The target is an ABM domain-containing protein from Herpotrichiellaceae.

Target sequence: MSATAPAVVPPNIMVLVSPVKGQEDRVAELIEQVSQAVKTHEPWIRYYRWYAVREVESDPDEHDRERGHGGVTEFYVVFRLDDPTKLISRRDLPHHQEIARVIREENLLRSPLQYLKLEDRGFWTREGN

Starting minibinder sequence: SYEELRREFEALKRYFERHAERMDEDDLAVVLAIANELLRAVREEVERNAGNGGRYSPARRLYNEVRDFNIDLAAIFL

This is the structural model for those sequences.
Amino acid sequence: MSATAPAVVPPNIMVLVSPVKGQEDRVAELIEQVSQAVKTHEPWIRYYRWYAVREVESDPDEHDRERGHGGVTEFYVVFRLDDPTKLISRRDLPHHQEIARVIREENLLRSPLQYLKLEDRGFWTREGN
Amino acid sequence: SYEELRREFEALKRYFERHAERMDEDDLAVVLAIANELLRAVREEVERNAGNGGRYSPARRLYNEVRDFNIDLAAIFL
């Protein structure tokens, strides 16, 4: 059997999503909806992965007082887009128009969405992973 | 000033719409960076004019327009 799986193509787009305090669950719900819409309607997106960033607290009492029990502060979304012409055309897609509308109308973000262009600087894995 | 910020925003929108079909992710990121800087500047203008009618001020209206432009543009990266 193969000693290693084929390497996954690295992501080249990352977005930081920063919800208003108390809106973290609502924003997570929207990202999940976009993720599913991307899966269904944008087959040129090779994969779509996202993370909830949690506070790491040295004082549990301060954590509970400031953030409630979840401690989620923001999300990172990453994916691979090979064809740059497919990025601008997304502004015509209903699911992108919908998430933009909801973000505006519900005032969900404490700061603007932040695009981060990724440059792959390296990768390794243990044999058999 | 409000007038300078309004002119900068209108120029940004014209530039974007003229070139949008040919923009790649780097071009779009530059537009977004400029829009974010503009949003910051307009917010400061709104704050300087605080107490003069708030949400109906020209600076407040401009702020909302820039914010909406930023959201619509940035959402295409999601």

The structures and binding changes described here were predicted by computation, and none was observed in an experiment.

We began with F16E/A20F/M23L/E25Y, and with these changes installed, the binder was predicted to be far inferior to the starting design, our first baseline. In the binder's first helix, Phe16 had rested against the target's Ile88 and Arg91. Glu16 gave up that packing and formed a salt bridge with Arg91, while the binder's Glu17 lost its own bridge to it. The new Phe20 reached Ile88 and Arg91, and Tyr25 hydrogen-bonded to the target's backbone at Leu81 and Asp83, but the binder's Asp24 and Leu28 lost contacts. The added aromatic rings may have disturbed the fit, though no single change could be blamed.

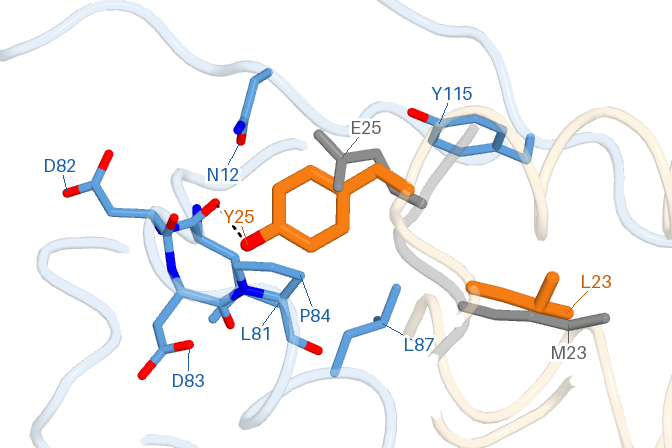
E25Y and M23L near the target's Leu81, Asp83, Pro84 and Leu87, with old side chains gray, new ones orange and target residues blue. Only one of the repeated predictions is pictured each time, with dashes for its possible hydrogen bonds; the discussion ignores those that don't recur across predictions.

Taken on its own, I71Q appeared to disfavor binding in the prediction. Ile71, in the binder's third helix, had packed against Ala100, Ile103 and Arg104 on a target helix. Glutamine left that patch for the target's Pro112, and the binder's terminal Leu78 lost its backbone hydrogen bond to the target's Arg90. A polar amide was probably a poor substitute on this largely hydrophobic surface.

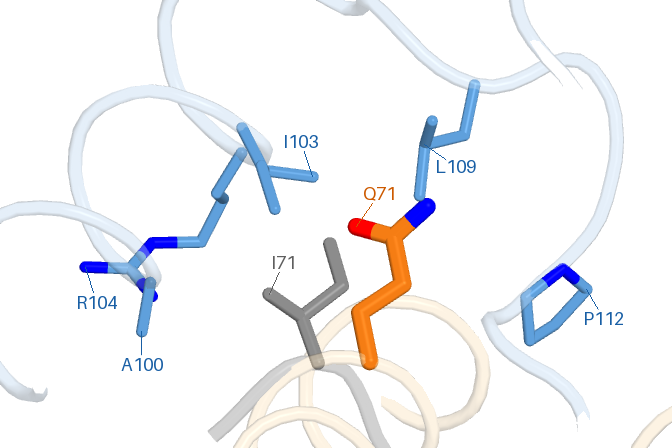
I71Q with the target's Ala100, Ile103, Arg104 and Pro112.

The modelled complex with E17V/A29S/L39A/I71L was likely looser than the baseline's. Leu71 kept the contacts of isoleucine and added the target's Leu113, and Ser29 still lay against the target's Tyr115. Ala39 gave up only a glancing contact. The clearest loss was at binder position 17, where valine could not replace the salt bridge to the target's Arg91. That was a plausible cause, although this step did not isolate it.

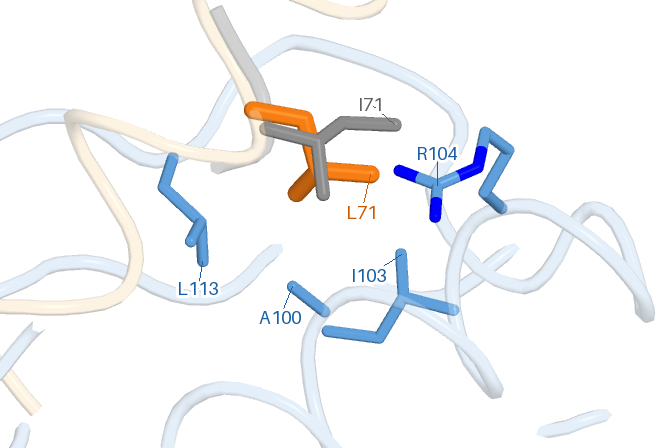
I71L with the target's Ala100, Ile103, Arg104 and Leu113.

With E65Q in place, predicted binding was about the same as for the baseline. Neither side chain at this position in the binder's third helix made lasting contact with the target, so the charge seemed to matter little. The starting design remained the baseline.

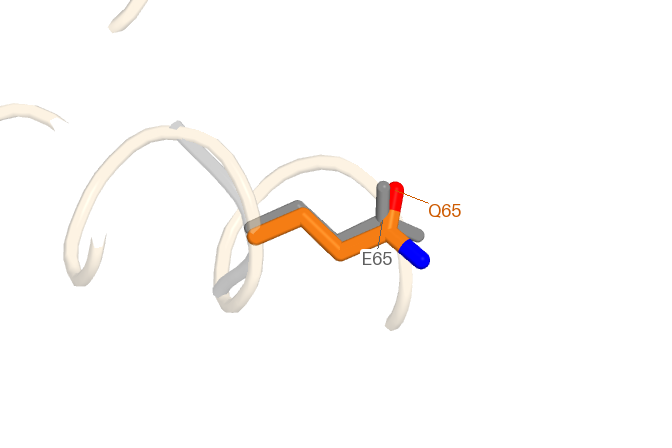
E65Q, with no target residue close enough to draw.

Next came D24I, and computed binding improved. In the loop between the binder's first two helices, Asp24 had touched the target's Pro84, whereas isoleucine covered both Pro84 and Thr85. Its neighbor, the binder's Glu25, now packed against the target's Ile13 and Pro84 and made a backbone-to-backbone hydrogen bond with Pro84. A few contacts elsewhere faded. A nonpolar side chain probably suited the proline ring better than a carboxylate, which is costly to strip of water, and it may have helped seat the loop. This design became the baseline.

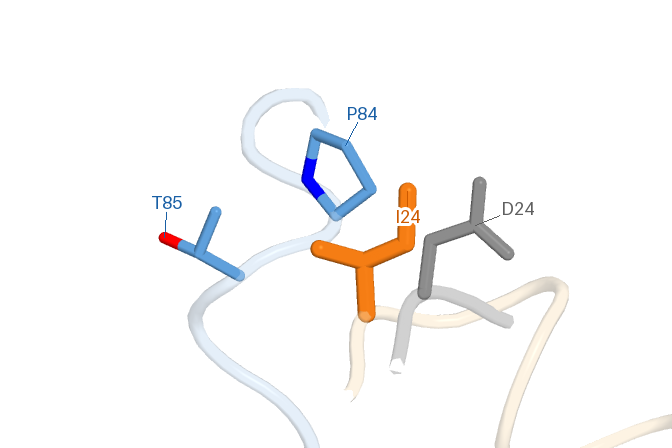
D24I beside the target's Pro84 and Thr85.

When the binder took on E21P, its engagement with the target was predicted to be preserved. Glu21, late in the binder's first helix, had only grazed the target's Ile88, and proline made no steady contact. Proline often disrupts helices but may have been tolerated so near the end of one. The change was not kept.

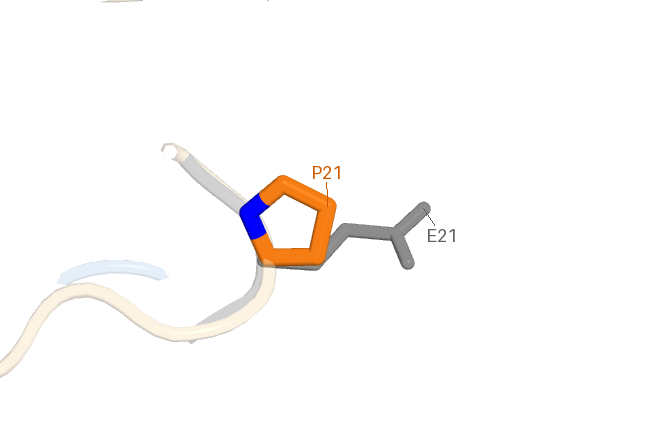
E21P, with no target residue within drawing range.

With A20W/I24M/I76Y/L78I installed, the model gave a far poorer binder than the baseline. Trp20 gained packing on the target's Ile88 and Arg91, and Met24 kept the contacts of isoleucine. The losses lay at the binder's C-terminus. Tyr76 shifted from the target's Leu87 toward His96 and Gln97, Ile78 traded the target's Val15 for Val77, and both lost their backbone hydrogen bonds to the target's Arg90. This suggested that the tail needed particular side-chain shapes to hold its backbone in position.

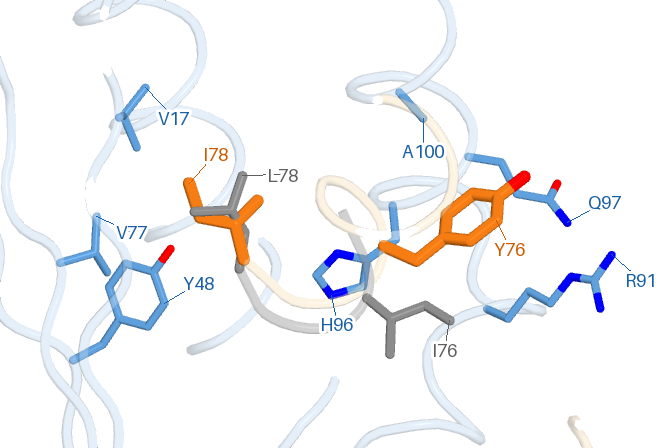
L78I and I76Y among the target's Tyr48, Val77, Arg91, His96 and Gln97.

Taken as a set, E17Y/A20W/D26M/L78R appeared to disfavor predicted binding heavily. The model could not place this binder with confidence, so there were no new contacts to read. The changes removed the acids that had paired with the target's Arg91 and Lys117 and added bulk at binder position 20. They also put a positive charge where Leu78 had sat against the target's Val15, near Arg90. Any of these could have contributed.

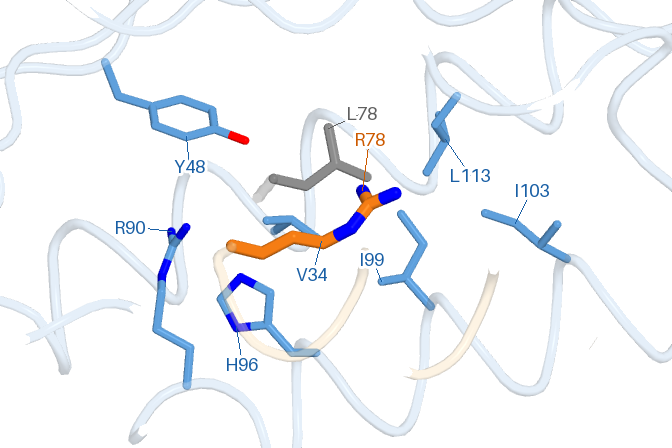
L78R laid onto the earlier design's pose, with the target's Tyr48, Arg90, His96 and Ile99.

The complex bearing D26I/N36F/L39F/I76V was computed to be much looser than the baseline's. In the binder's second helix, Ile26 lost the salt bridge to the target's Lys117, although the binder's Glu25 picked it up while letting go of the target's Ile13. Phe36 packed against the target's Pro112, Phe39 found no steady partner, and Val76 kept the contacts of isoleucine. These modest shifts did not explain so large a drop.

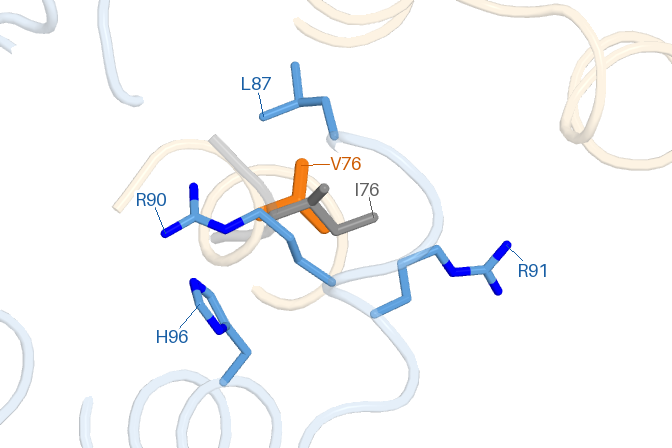
I76V with the target's Leu87, Arg90 and Arg91.

With E25R/D26K/D72E/I76V in place, predicted binding was weaker than for the baseline. The binder's Arg25 kept the backbone bond to the target's Pro84, but lost the hydrogen bond to Tyr115 and brought a positive charge close to Lys117. Lys26 could no longer pair with that lysine. In the binder's third helix, Glu72 preserved the salt bridge to the target's Arg104, while Val76 slipped off the target's Leu87. Reversing the charges beside Lys117 seemed the likeliest cost.

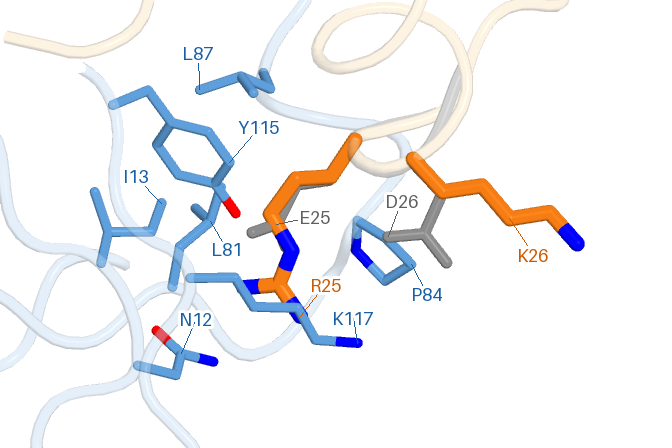
E25R and D26K near the target's Ile13, Pro84, Tyr115 and Lys117.

We then came to E17L/E25K/L39V/F77Y, for which computed binding worsened. The binder's Leu17 gave up the salt bridge to the target's Arg91. Lys25 still hydrogen-bonded to the target's Tyr115 but lost Leu87 and Pro84, including the backbone bond. Val39 made no steady contact, while Tyr77 kept the packing of phenylalanine and added the target's Ile13. The losses at binder positions 17 and 25 may have outweighed that gain.

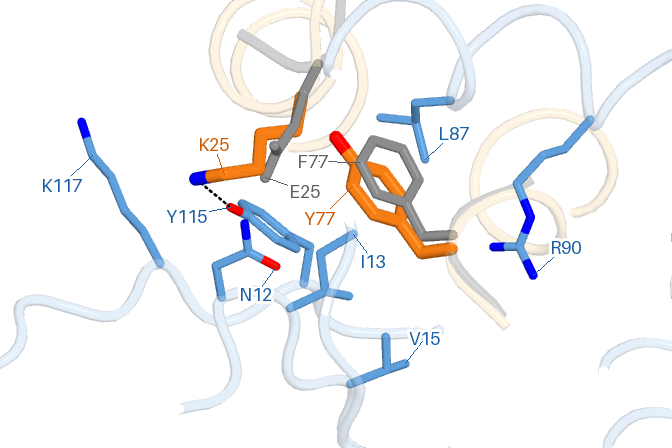
E25K and F77Y with the target's Asn12, Ile13, Leu87 and Tyr115.

Once the binder took on E25S/L28A/L39F/L78G, its engagement was expected to be severely impaired. No reliable bound structure emerged. In the baseline, the binder's Glu25 and Leu28 had together covered the target's Pro84, Leu87 and Ile88, and Leu78 had reached Val15 on a target strand. Cutting all of them back plausibly removed too much packing, though the role of Phe39 could not be separated.

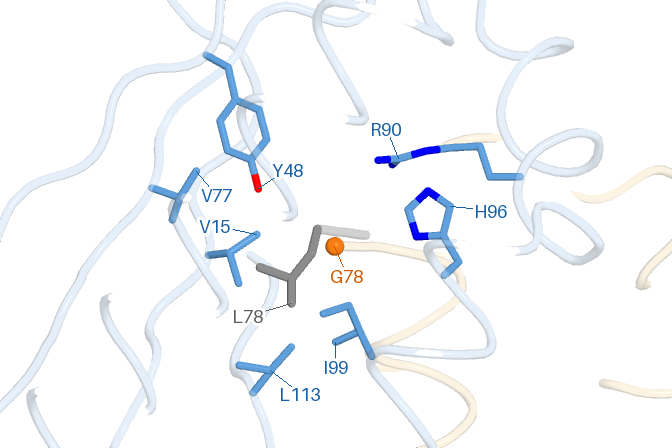
L78G with the target's Val15, Tyr48, Val77 and Arg90.

With L28V/A29G/Y56A/A74G installed, the binder was predicted to be superior to the baseline. Val28 still packed against the target's Leu87 and Ile88. Gly29 and Gly74 only brushed the target's Tyr115 and Leu113, where the alanines had rested, and loop position 56 stayed out of contact. Elsewhere the binder's Glu25 gained packing on the target's Tyr115, Asn36 on Pro112, and Ile76 on Arg90. Smaller side chains may have let the helices settle closer, but no individual change could take the credit. All four joined D24I in the new baseline.

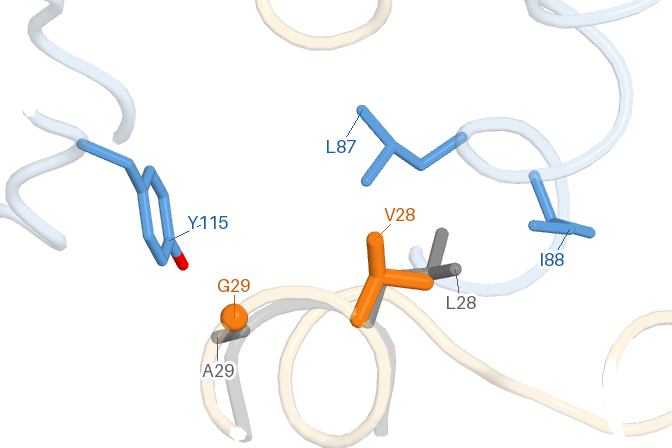
L28V and A29G against the target's Leu87, Ile88 and Tyr115.

By itself, A75S appeared neutral for predicted binding. In the binder's third helix, serine lay against the target's Ala100 just as alanine had. There was apparently room for a hydroxyl but no benefit from it, and alanine stayed.

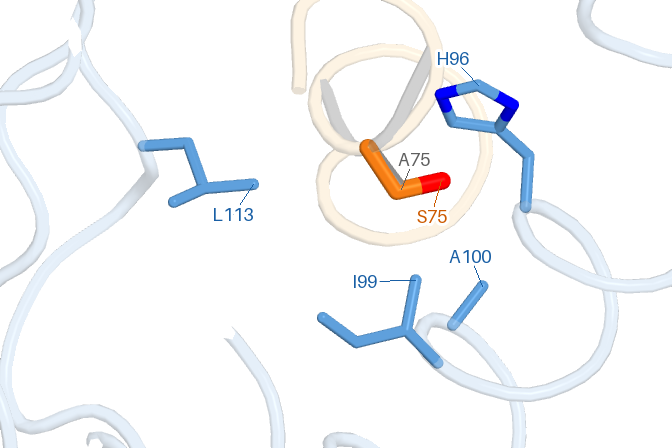
A75S near the target's His96, Ile99 and Ala100.

The modelled complex with A50K was likely no different in strength from the baseline's. This position in the binder's second helix made no steady target contact as either residue, which probably explained why a long, charged side chain was tolerated. It was not carried forward.

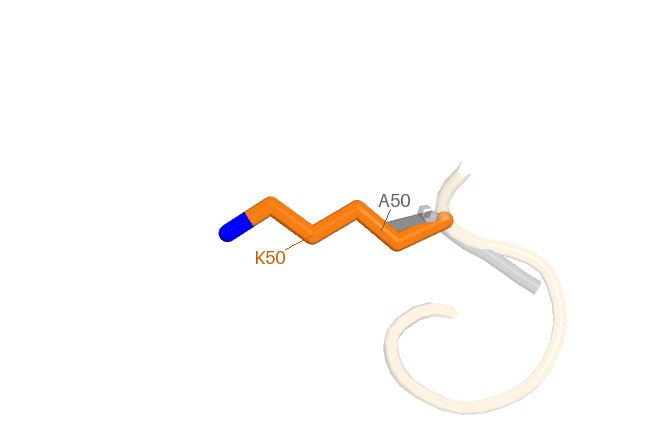
A50K, with no target residue near enough to show.

With A75Y in place, predicted binding was far weaker than for the baseline. Alanine had packed only against the target's Ala100. Tyrosine also reached Arg91, His96, Gln97 and Ile99, and hydrogen-bonded to the backbone of Arg91. Yet the binder's Leu78 lost both its packing on the target's Val15 and its backbone bond to Arg90. Since serine had been tolerated, size was the likely problem: the ring seemed to win its own contacts by displacing the tail.

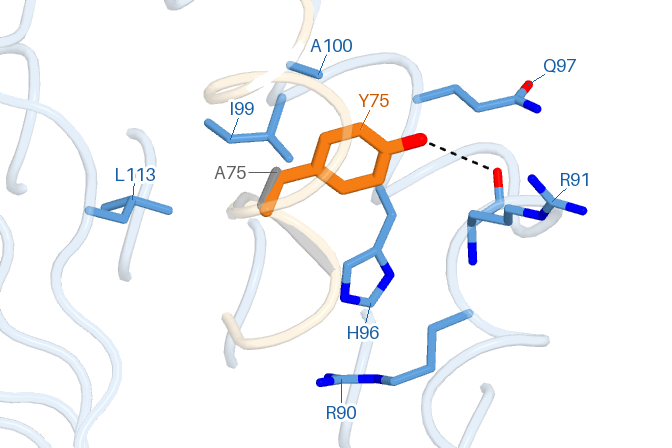
A75Y among the target's Arg91, His96, Gln97, Ile99 and Ala100.

E21P then returned on the current baseline, and computed binding held. Neither glutamate nor proline engaged the target from this end of the binder's first helix. The binder's Asn36 lost its packing on the target's Pro112 at no evident cost, which suggested that contact was dispensable. The baseline was unchanged.

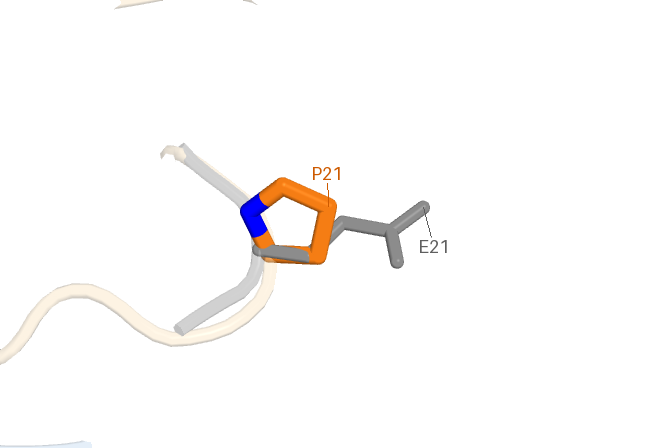
E21P, again with no target residue close enough to draw.

When the binder took on E17M/N70E/I71K/F77V, its engagement was predicted to be greatly impaired. Met17 lost the salt bridge to the target's Arg91, while Glu70 packed against the target's Pro112. Lys71 left the target's Ala100 and Ile103 and touched only the like-charged Arg104. The binder's Val77 kept the target's Tyr115 and reached Val15 and Leu113, but lost Leu87, and the binder's Leu78 came off Val15. Weakening several anchors at once probably accounted for the drop.

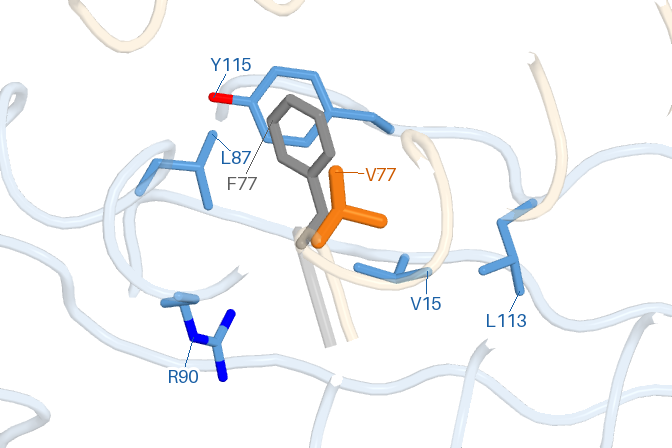
F77V with the target's Val15, Leu87, Leu113 and Tyr115.

The best design overall therefore carried D24I/L28V/A29G/Y56A/A74G. It was predicted to bind better than the starting design, with a confidently modelled interface.

Final sequence: SYEELRREFEALKRYFERHAERMIEDDVGVVLAIANELLRAVREEVERNAGNGGRASPARRLYNEVRDFNIDLGAIFL

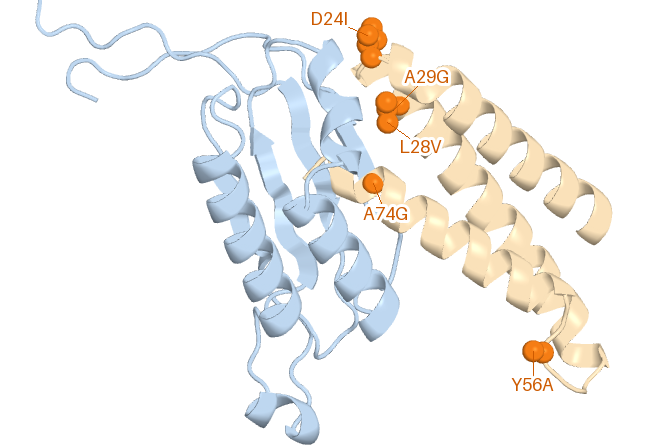
The whole final complex, with the target pale blue, the binder pale orange and side chains that differ from the start as orange spheres.

For this target, the predictions favored a hydrophobic center with a well-seated tail. The binder's Ile76 and Phe77 covered the target's Leu87, with Phe77 also reaching Tyr115. Leu78 packed against the target's Val15 and Val77, and the tail's backbone hydrogen-bonded to the target's Tyr48 and Arg90. Nearby, binder position 71 did best with isoleucine against the target's Ala100 and Ile103, and position 75 with something small, alanine or serine. At the other end, the favored binder residues were a nonpolar Ile24 over the target's Pro84 and Thr85, with Phe16 and an aliphatic residue at 28 against Ile88.

Around that center, the predictions favored acids facing the target's basic residues: Glu17 for Arg91, Asp26 for Lys117 and Asp72 for Arg104, with Glu25 hydrogen-bonding to the target's Tyr115. Every variant that replaced binder residue 17, 25, 26, 76 or 78 fared worse, though always alongside other changes. Small residues at binder positions 29 and 74 were favored only as part of a group, and the substitutions at 21, 50 and 65 made little difference. The predictions argued against glutamine at 71, a bulky ring at 75 and, less directly, positive charge beside the target's Lys117 or any new contact gained by unseating the tail.